Target, Sigma-70 factor region 1.1 from Romboutsia: MNEKLKQEVMDEFINLFKELDKGEMKKVIEYIEKLMVGDLADLIEKGKEEGILTKVEIVNAFKKANLDEVQMNYLYNRIVDLGITISE

Starting nanobody (VHH): EVQLVESGGGVVQPGGSLRLSCAASGSPIFDLATAWYRQAPGKQRELVALILPFGATFSADSVKGRFTISRVNAKDTVYLQMNSLRPEDTALYYCYMLYLGSGGAVKYWGQGTLVTVSS

The predicted pose of the binder on its target:
Amino acid sequence: MNEKLKQEVMDEFINLFKELDKGEMKKVIEYIEKLMVGDLADLIEKGKEEGILTKVEIVNAFKKANLDEVQMNYLYNRIVDLGITISE
Amino acid sequence: EVQLVESGGGVVQPGGSLRLSCAASGSPIFDLATAWYRQAPGKQRELVALILPFGATFSADSVKGRFTISRVNAKDTVYLQMNSLRPEDTALYYCYMLYLGSGGAVKYWGQGTLVTVSS
Repeated sequence: MNEKLKQEVMDEFINLFKELDKGEMKKVIEYIEKLMVGDLADLIEKGKEEGILTKVEIVNAFKKANLDEVQMNYLYNRIVDLGITISE
Repeated sequence: EVQLVESGGGVVQPGGSLRLSCAASGSPIFDLATAWYRQAPGKQRELVALILPFGATFSADSVKGRFTISRVNAKDTVYLQMNSLRPEDTALYYCYMLYLGSGGAVKYWGQGTLVTVSS
């Protein structure tokens, strides 16, 4: 699922934002790639099913994306907004 | 089922401000991208601003420094703050949201809200 889903998401981003110039398109692609490295869809689905995720699970899912503290806090906040509890 | 509702459009004088809202109804969602587009009479639709995961934002050169896109957590609402409005900003503004569903990428378009900037 993940590889086909990743391609579908990338195609939608490219189609949506094809009016960006080359520099801005590159920035958008880099953000999409960070998201796809983390397997966000699987993490969110697990969290919705279980009601809870650990910080270790979230950090490990995005370890290769090299998210900084601001980006990680954004991710935590979005997960909490979905009604998923984050435990230590 | 999710629907997008835009609001906040209206008539304003040059130099004025408006704040547009794009609210998602239904269950909370994790959007992958939320964007504002506009289409003026006789022109092609153009991207105005977008907000991406991790808080990154982009604004088109024509509105940079005047328009700011933001998200309010817990309300599933994305705003477009429009300052220093000009007659050429007159357009139908609509929001777009890309969201990850269990079966693939899902895209939503709003119906649009009209902004008129005139004396």

The site is mostly helical. It includes hydrophobic target residues such as Phe13, Leu40 and Leu75, alongside charged ones such as Glu12 and Arg78. Numbering runs sequentially along each chain, not by an antibody scheme, and all swaps are in the binder. Structures and binding changes alike come from computation, not lab measurement.

## Variant 1: positions 53 and 104

Basically, P53L with G104E pushes predicted binding upward. In CDR2, Pro53 only grazes target Leu35 and Tyr74, whereas the longer Leu53 rests against target Leu35 and Arg78. CDR3 position 104 stays on the fringe of target Leu5 and Glu8. Better packing by leucine is a plausible cause, though neither swap is tested alone. This variant becomes the current lead.

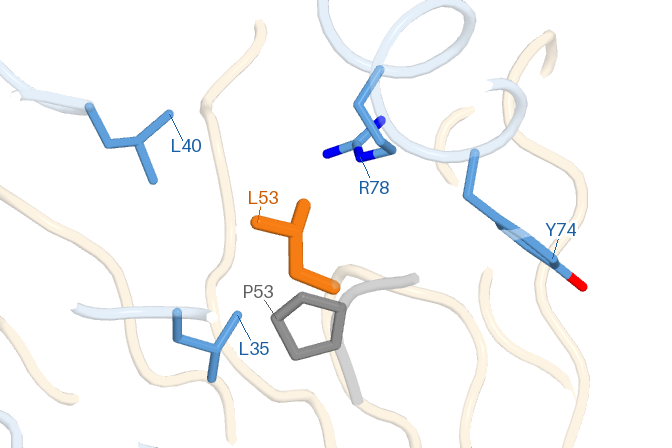
P53L near target Leu35, Leu40, Tyr74 and Arg78, with the old side chain gray, the new one orange and target residues blue. The close-ups each come from a single predicted structure, whose polar contacts are dashed; the description keeps to bonds found in a majority of the models.

## Variant 2: positions 31 and 52

Following D31E and L52S, predicted binding is sharply reduced. In the current lead, CDR1 Asp31 forms a salt bridge with target Arg78, and CDR2 Leu52 lies against target Phe13, Phe17 and Tyr31. Glutamate keeps the charge but lengthens the reach, while serine gives up hydrophobic bulk. The variant cannot be placed reliably on the target, so its contacts are unknown. Both swaps are dropped.

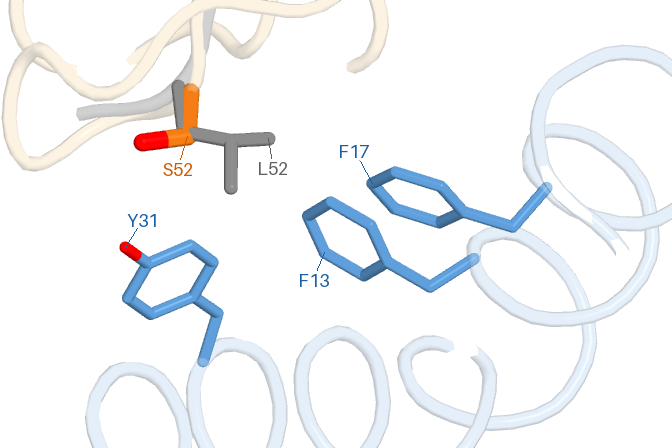
L52S, laid onto the earlier design's pose, near target Phe13, Phe17 and Tyr31.

## Variant 3: positions 56 and 105

The binder is changed by A56E and A105L, and what follows is a predicted gain in binding. In CDR3, Ala105's backbone hydrogen bond to target Glu8 gives way to Leu105 packing against target Glu8 and Val9. CDR2 position 56 has no consistent contact either way. Added nonpolar contact may outweigh the lost bond, although contacts elsewhere shift too. Both swaps enter the current lead.

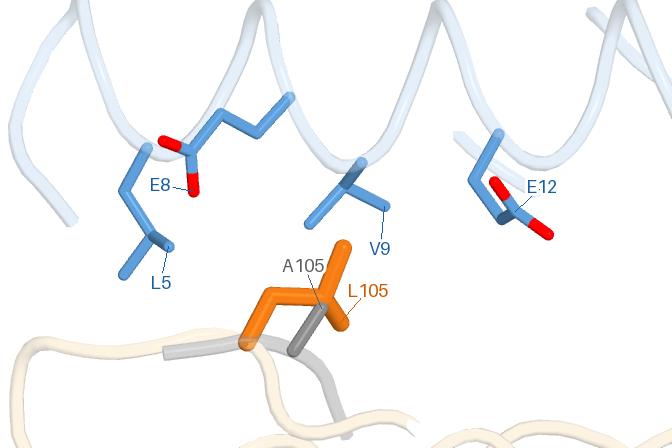
A105L near target Leu5, Glu8, Val9 and Glu12.

## Variant 4: positions 31 and 105

With D31P and L105H, affinity is expected to decrease. Uncharged Pro31 cannot keep the salt bridge and only brushes target Arg78. The more polar His105 still meets target Glu8 but loses Val9. Either loss could account for the decline, and the current lead stays.

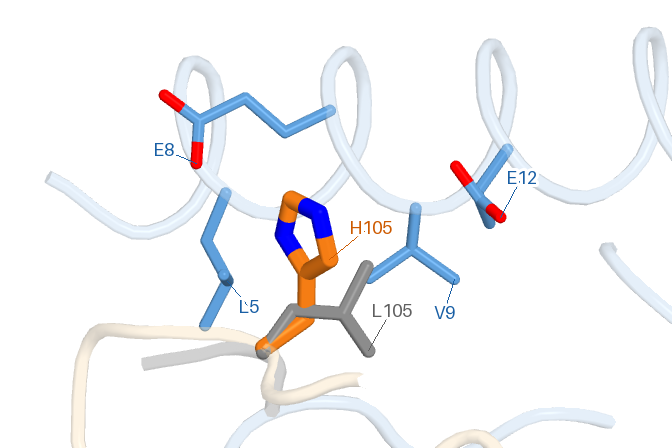
L105H near target Leu5, Glu8, Val9 and Glu12.

## Variant 5: positions 31 and 53

Basically, D31F with L53P pushes predicted binding downward. Phe31 gives up the salt bridge to target Arg78 and finds no lasting partner. Pro53 still touches target Tyr31, but its backbone hydrogen bond is to target Tyr74 instead of Tyr31. The result fits a preference for Asp31, Leu53 or both, and the current lead keeps them.

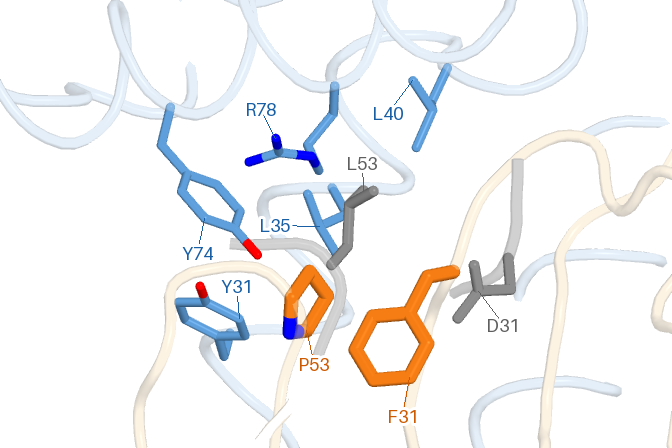
L53P and D31F near target Tyr31, Leu35, Leu40, Tyr74 and Arg78.

## Variant 6: positions 98 and 102

Following L98V and S102I, modelled binding is essentially unaltered. In CDR3, the shorter Val98 keeps target Glu12 but no longer reaches Phe13. Position 102 remains peripheral, near target Glu45. Leu98's contact with that aromatic ring may therefore be dispensable. Neither swap is kept.

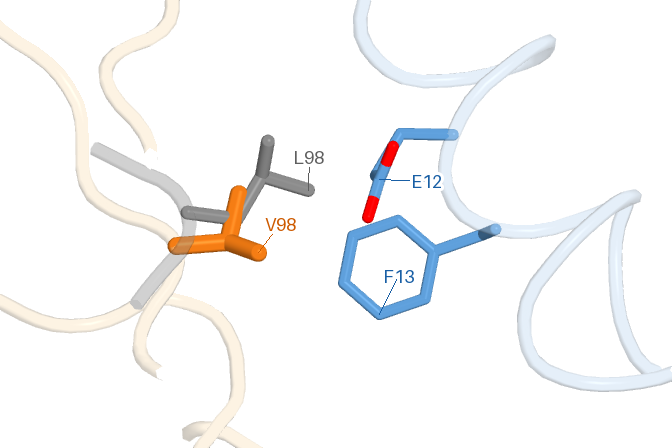
L98V near target Glu12 and Phe13.

## Variant 7: positions 30 and 102

The binder is changed by F30I and S102N, with no net effect on predicted binding. CDR1 Phe30 sits among target Leu40, Ile44, Leu75, Arg78 and Leu82. The smaller Ile30 retains Ile44, Arg78 and Leu82, suggesting that this patch does not require an aromatic ring. Asn102 merely skims target Glu45. The current lead stays.

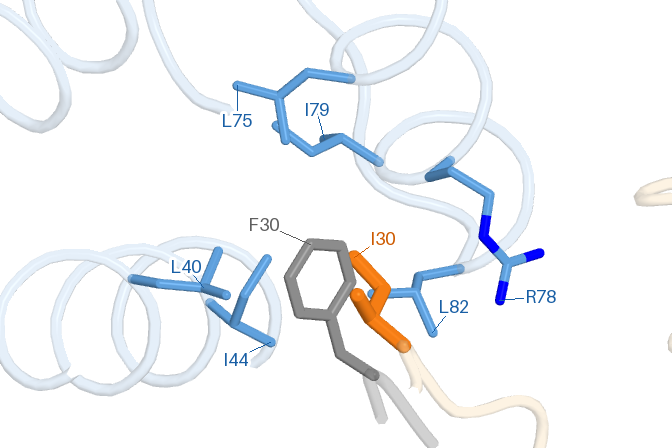
F30I near target Leu40, Ile44, Leu75, Arg78, Ile79 and Leu82.

## Variant 8: positions 29 and 30

With I29N and F30I, affinity is expected to increase. CDR1 Ile29 only grazes target Arg78 and Leu82, whereas Asn29 hydrogen-bonds to target Lys48, a natural partner for its amide oxygen. Ile30 nestles against target Leu40, Ile44 and Leu82. Since F30I brings no gain alongside S102N, Asn29 is the likelier contributor, though the two swaps may work together. Both join the current lead.

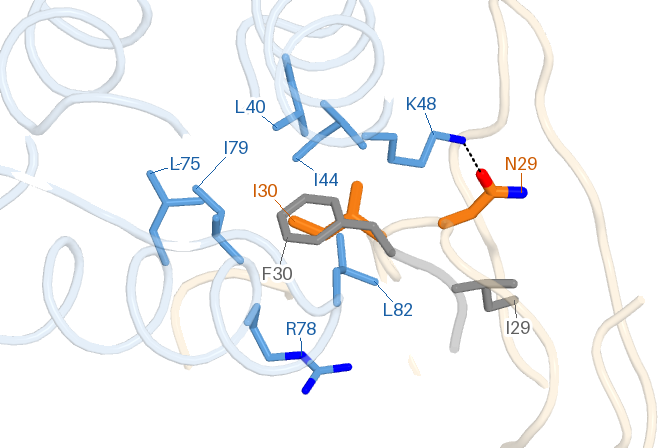
F30I and I29N near target Leu40, Ile44, Lys48, Leu75, Arg78, Ile79 and Leu82.

## Variant 9: positions 32 and 59

Basically, L32Y with S59G pushes computed binding downward. CDR1 Leu32 fits against target Val9, Phe13 and Leu35. The bulkier Tyr32 trades Val9 for Leu40, and binder Asn29 loses its bond to target Lys48, so the ring may displace the loop. CDR2 position 59 stays marginal near target Leu20, though glycine could loosen the backbone. Both swaps are dropped.

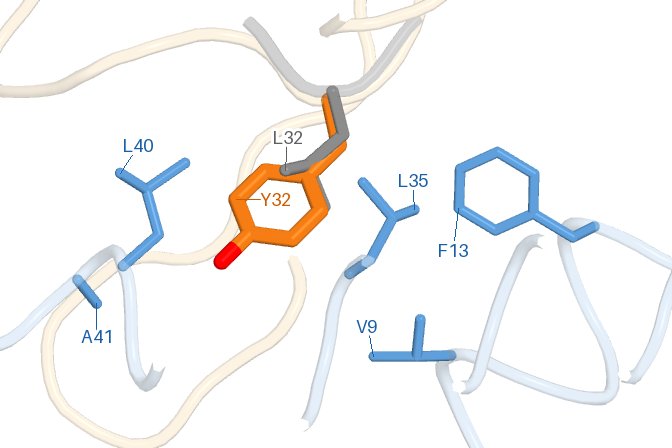
L32Y near target Val9, Phe13, Leu35, Leu40 and Ala41.

## Variant 10: positions 28 and 59

Following P28I and S59M, predicted binding is about the same. CDR1 Pro28 makes only glancing contact with target Lys48 and Leu82, while Ile28 adds a backbone hydrogen bond to Lys48. Met59, like serine, hardly reaches target Leu20. The new bond brings no evident benefit, and the current lead stays.

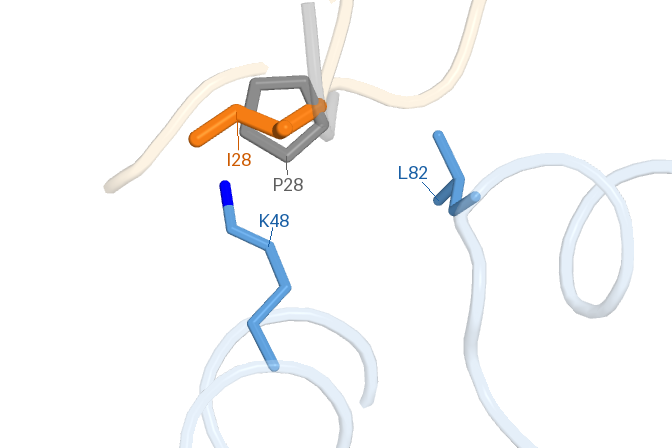
P28I near target Lys48 and Leu82.

## Variant 11: positions 29 and 59

The binder is changed by N29S and S59T, and predicted binding holds level. The shorter Ser29 loses the hydrogen bond to target Lys48, while Thr59 remains at the edge of target Leu20. That bond thus seems inessential, although a new one from binder Tyr37 to target Glu19 may compensate. Neither swap is kept.

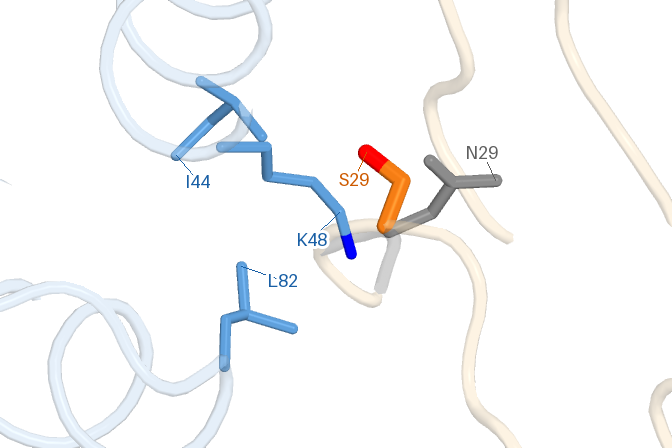
N29S near target Ile44, Lys48 and Leu82.

## Variant 12: positions 28 and 106

With P28T and V106L, affinity is expected to rise. Unlike proline, Thr28 makes a backbone hydrogen bond to target Lys48. CDR3 position 106 has no regular target contact before or after. Ile28 forms the same kind of bond without a gain, so contacts alone do not explain this result. Both swaps pass into the current lead.

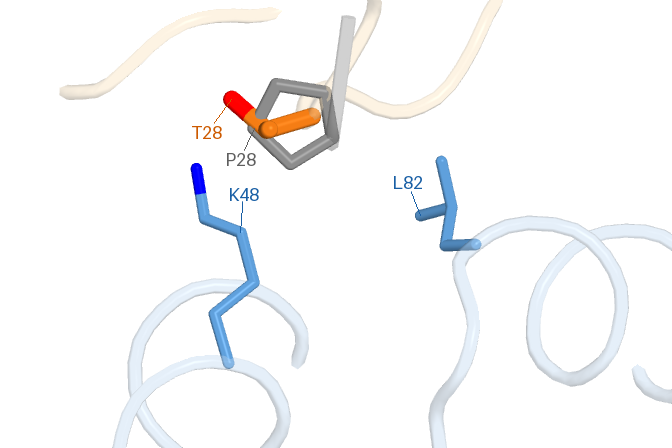
P28T near target Lys48 and Leu82.

## Variant 13: positions 55 and 102

Basically, G55M with S102N pushes predicted binding downward. In CDR2, Met55 leans on target Tyr74, which glycine only brushes, but neighboring binder Phe54 loses target Leu75. Asn102 stays peripheral, now near target Lys48. Because S102N appears tolerated in variant 7, crowding at position 55 is the likelier cause. The current lead stays.

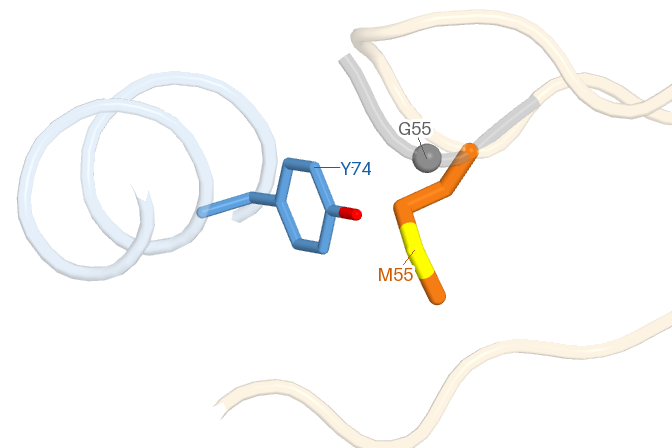
G55M near target Tyr74.

## Variant 14: positions 29 and 56

Following N29V and E56L, modelled binding is greatly reduced. Nonpolar Val29 cannot keep the hydrogen bond to target Lys48. Leu56 loses glutamate's faint contact with target Tyr31 and Gln71, and framework Ala74 loses its backbone bond to target Asp81. Ser29 forgoes the Lys48 bond without a penalty, so that loss alone seems insufficient. These positions may simply suit polar side chains. Both swaps are dropped.

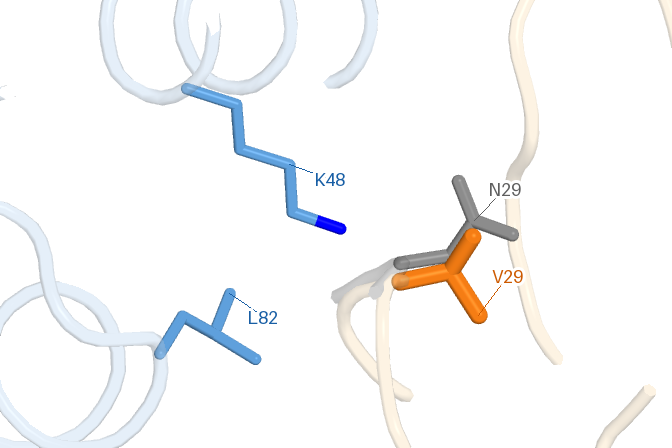
N29V near target Lys48 and Leu82.

## Variant 15: positions 55 and 56

The binder is changed by G55F and E56I, and what follows is a steep predicted loss of binding. Both positions go from slight contact to close packing, Phe55 with target Leu67 and Gln71, and Ile56 with target Tyr31 and Leu35. However, binder Leu52 loses its packing and Leu53 its backbone bond with target Tyr31. The added bulk seems to dislodge better contacts than it creates. The current lead stays.

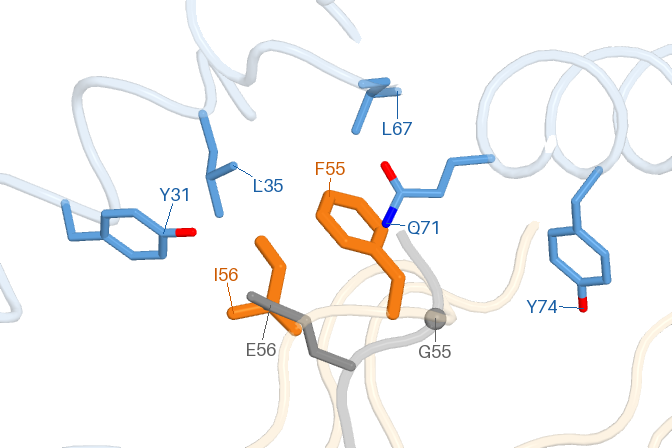
G55F and E56I near target Tyr31, Leu35, Leu67, Gln71 and Tyr74.

## Variant 16: positions 54 and 100

With F54L and L100R, affinity is expected to fall sharply. CDR2 Phe54 lies among target Tyr31, Lys34, Leu35, Phe62, Leu67, Gln71 and Leu75. The smaller Leu54 gains a backbone bond to Tyr31 but loses Lys34, Leu35 and Phe62. In CDR3, Arg100 gives up leucine's contacts with target Leu5, Val37 and Leu40, keeping Ala41 and picking up Met36. An underfilled pocket and a charge on a hydrophobic patch could each be costly. Neither swap is kept.

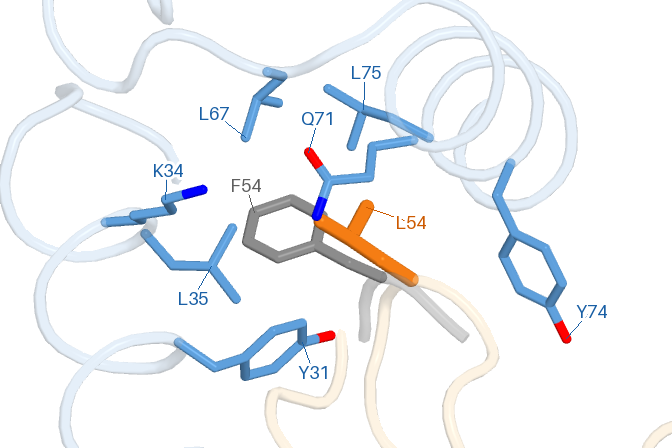
F54L near target Tyr31, Lys34, Leu35, Leu67, Gln71, Tyr74 and Leu75.

## The resulting design

Variant 12 is the best overall, carrying P28T, I29N, F30I, P53L, A56E, G104E, A105L and V106L. Its predicted binding is far better than the starting nanobody's, and its interface is modelled with confidence.

Final sequence: EVQLVESGGGVVQPGGSLRLSCAASGSTNIDLATAWYRQAPGKQRELVALILLFGETFSADSVKGRFTISRVNAKDTVYLQMNSLRPEDTALYYCYMLYLGSGELLKYWGQGTLVTVSS

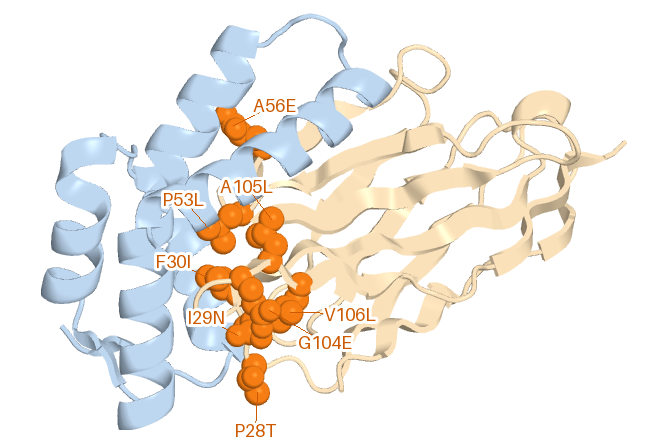
The whole final complex, with the target pale blue, the binder pale orange and side chains that differ from the start as orange spheres.

## What this target wants

The predictions favor a hydrophobic center that matches the target's shape. In the binder, that means Phe54 in the pocket around target Phe62 and Leu67, leucines at 32, 52, 53, 100 and 105, and isoleucine or phenylalanine at 30. Around this center, the favored design pairs binder Asp31 with target Arg78, binder Lys107 with target Glu12, and small polar residues at binder positions 28 and 29 with target Lys48. Binder positions 59 and 102 appear fairly permissive.

Because swaps come in pairs, these individual preferences remain inferences. The predictions argue against replacing binder Asp31, shrinking Leu52 or Phe54, enlarging Leu32, charging position 100, or putting bulky hydrophobic side chains in place of Gly55 and Glu56.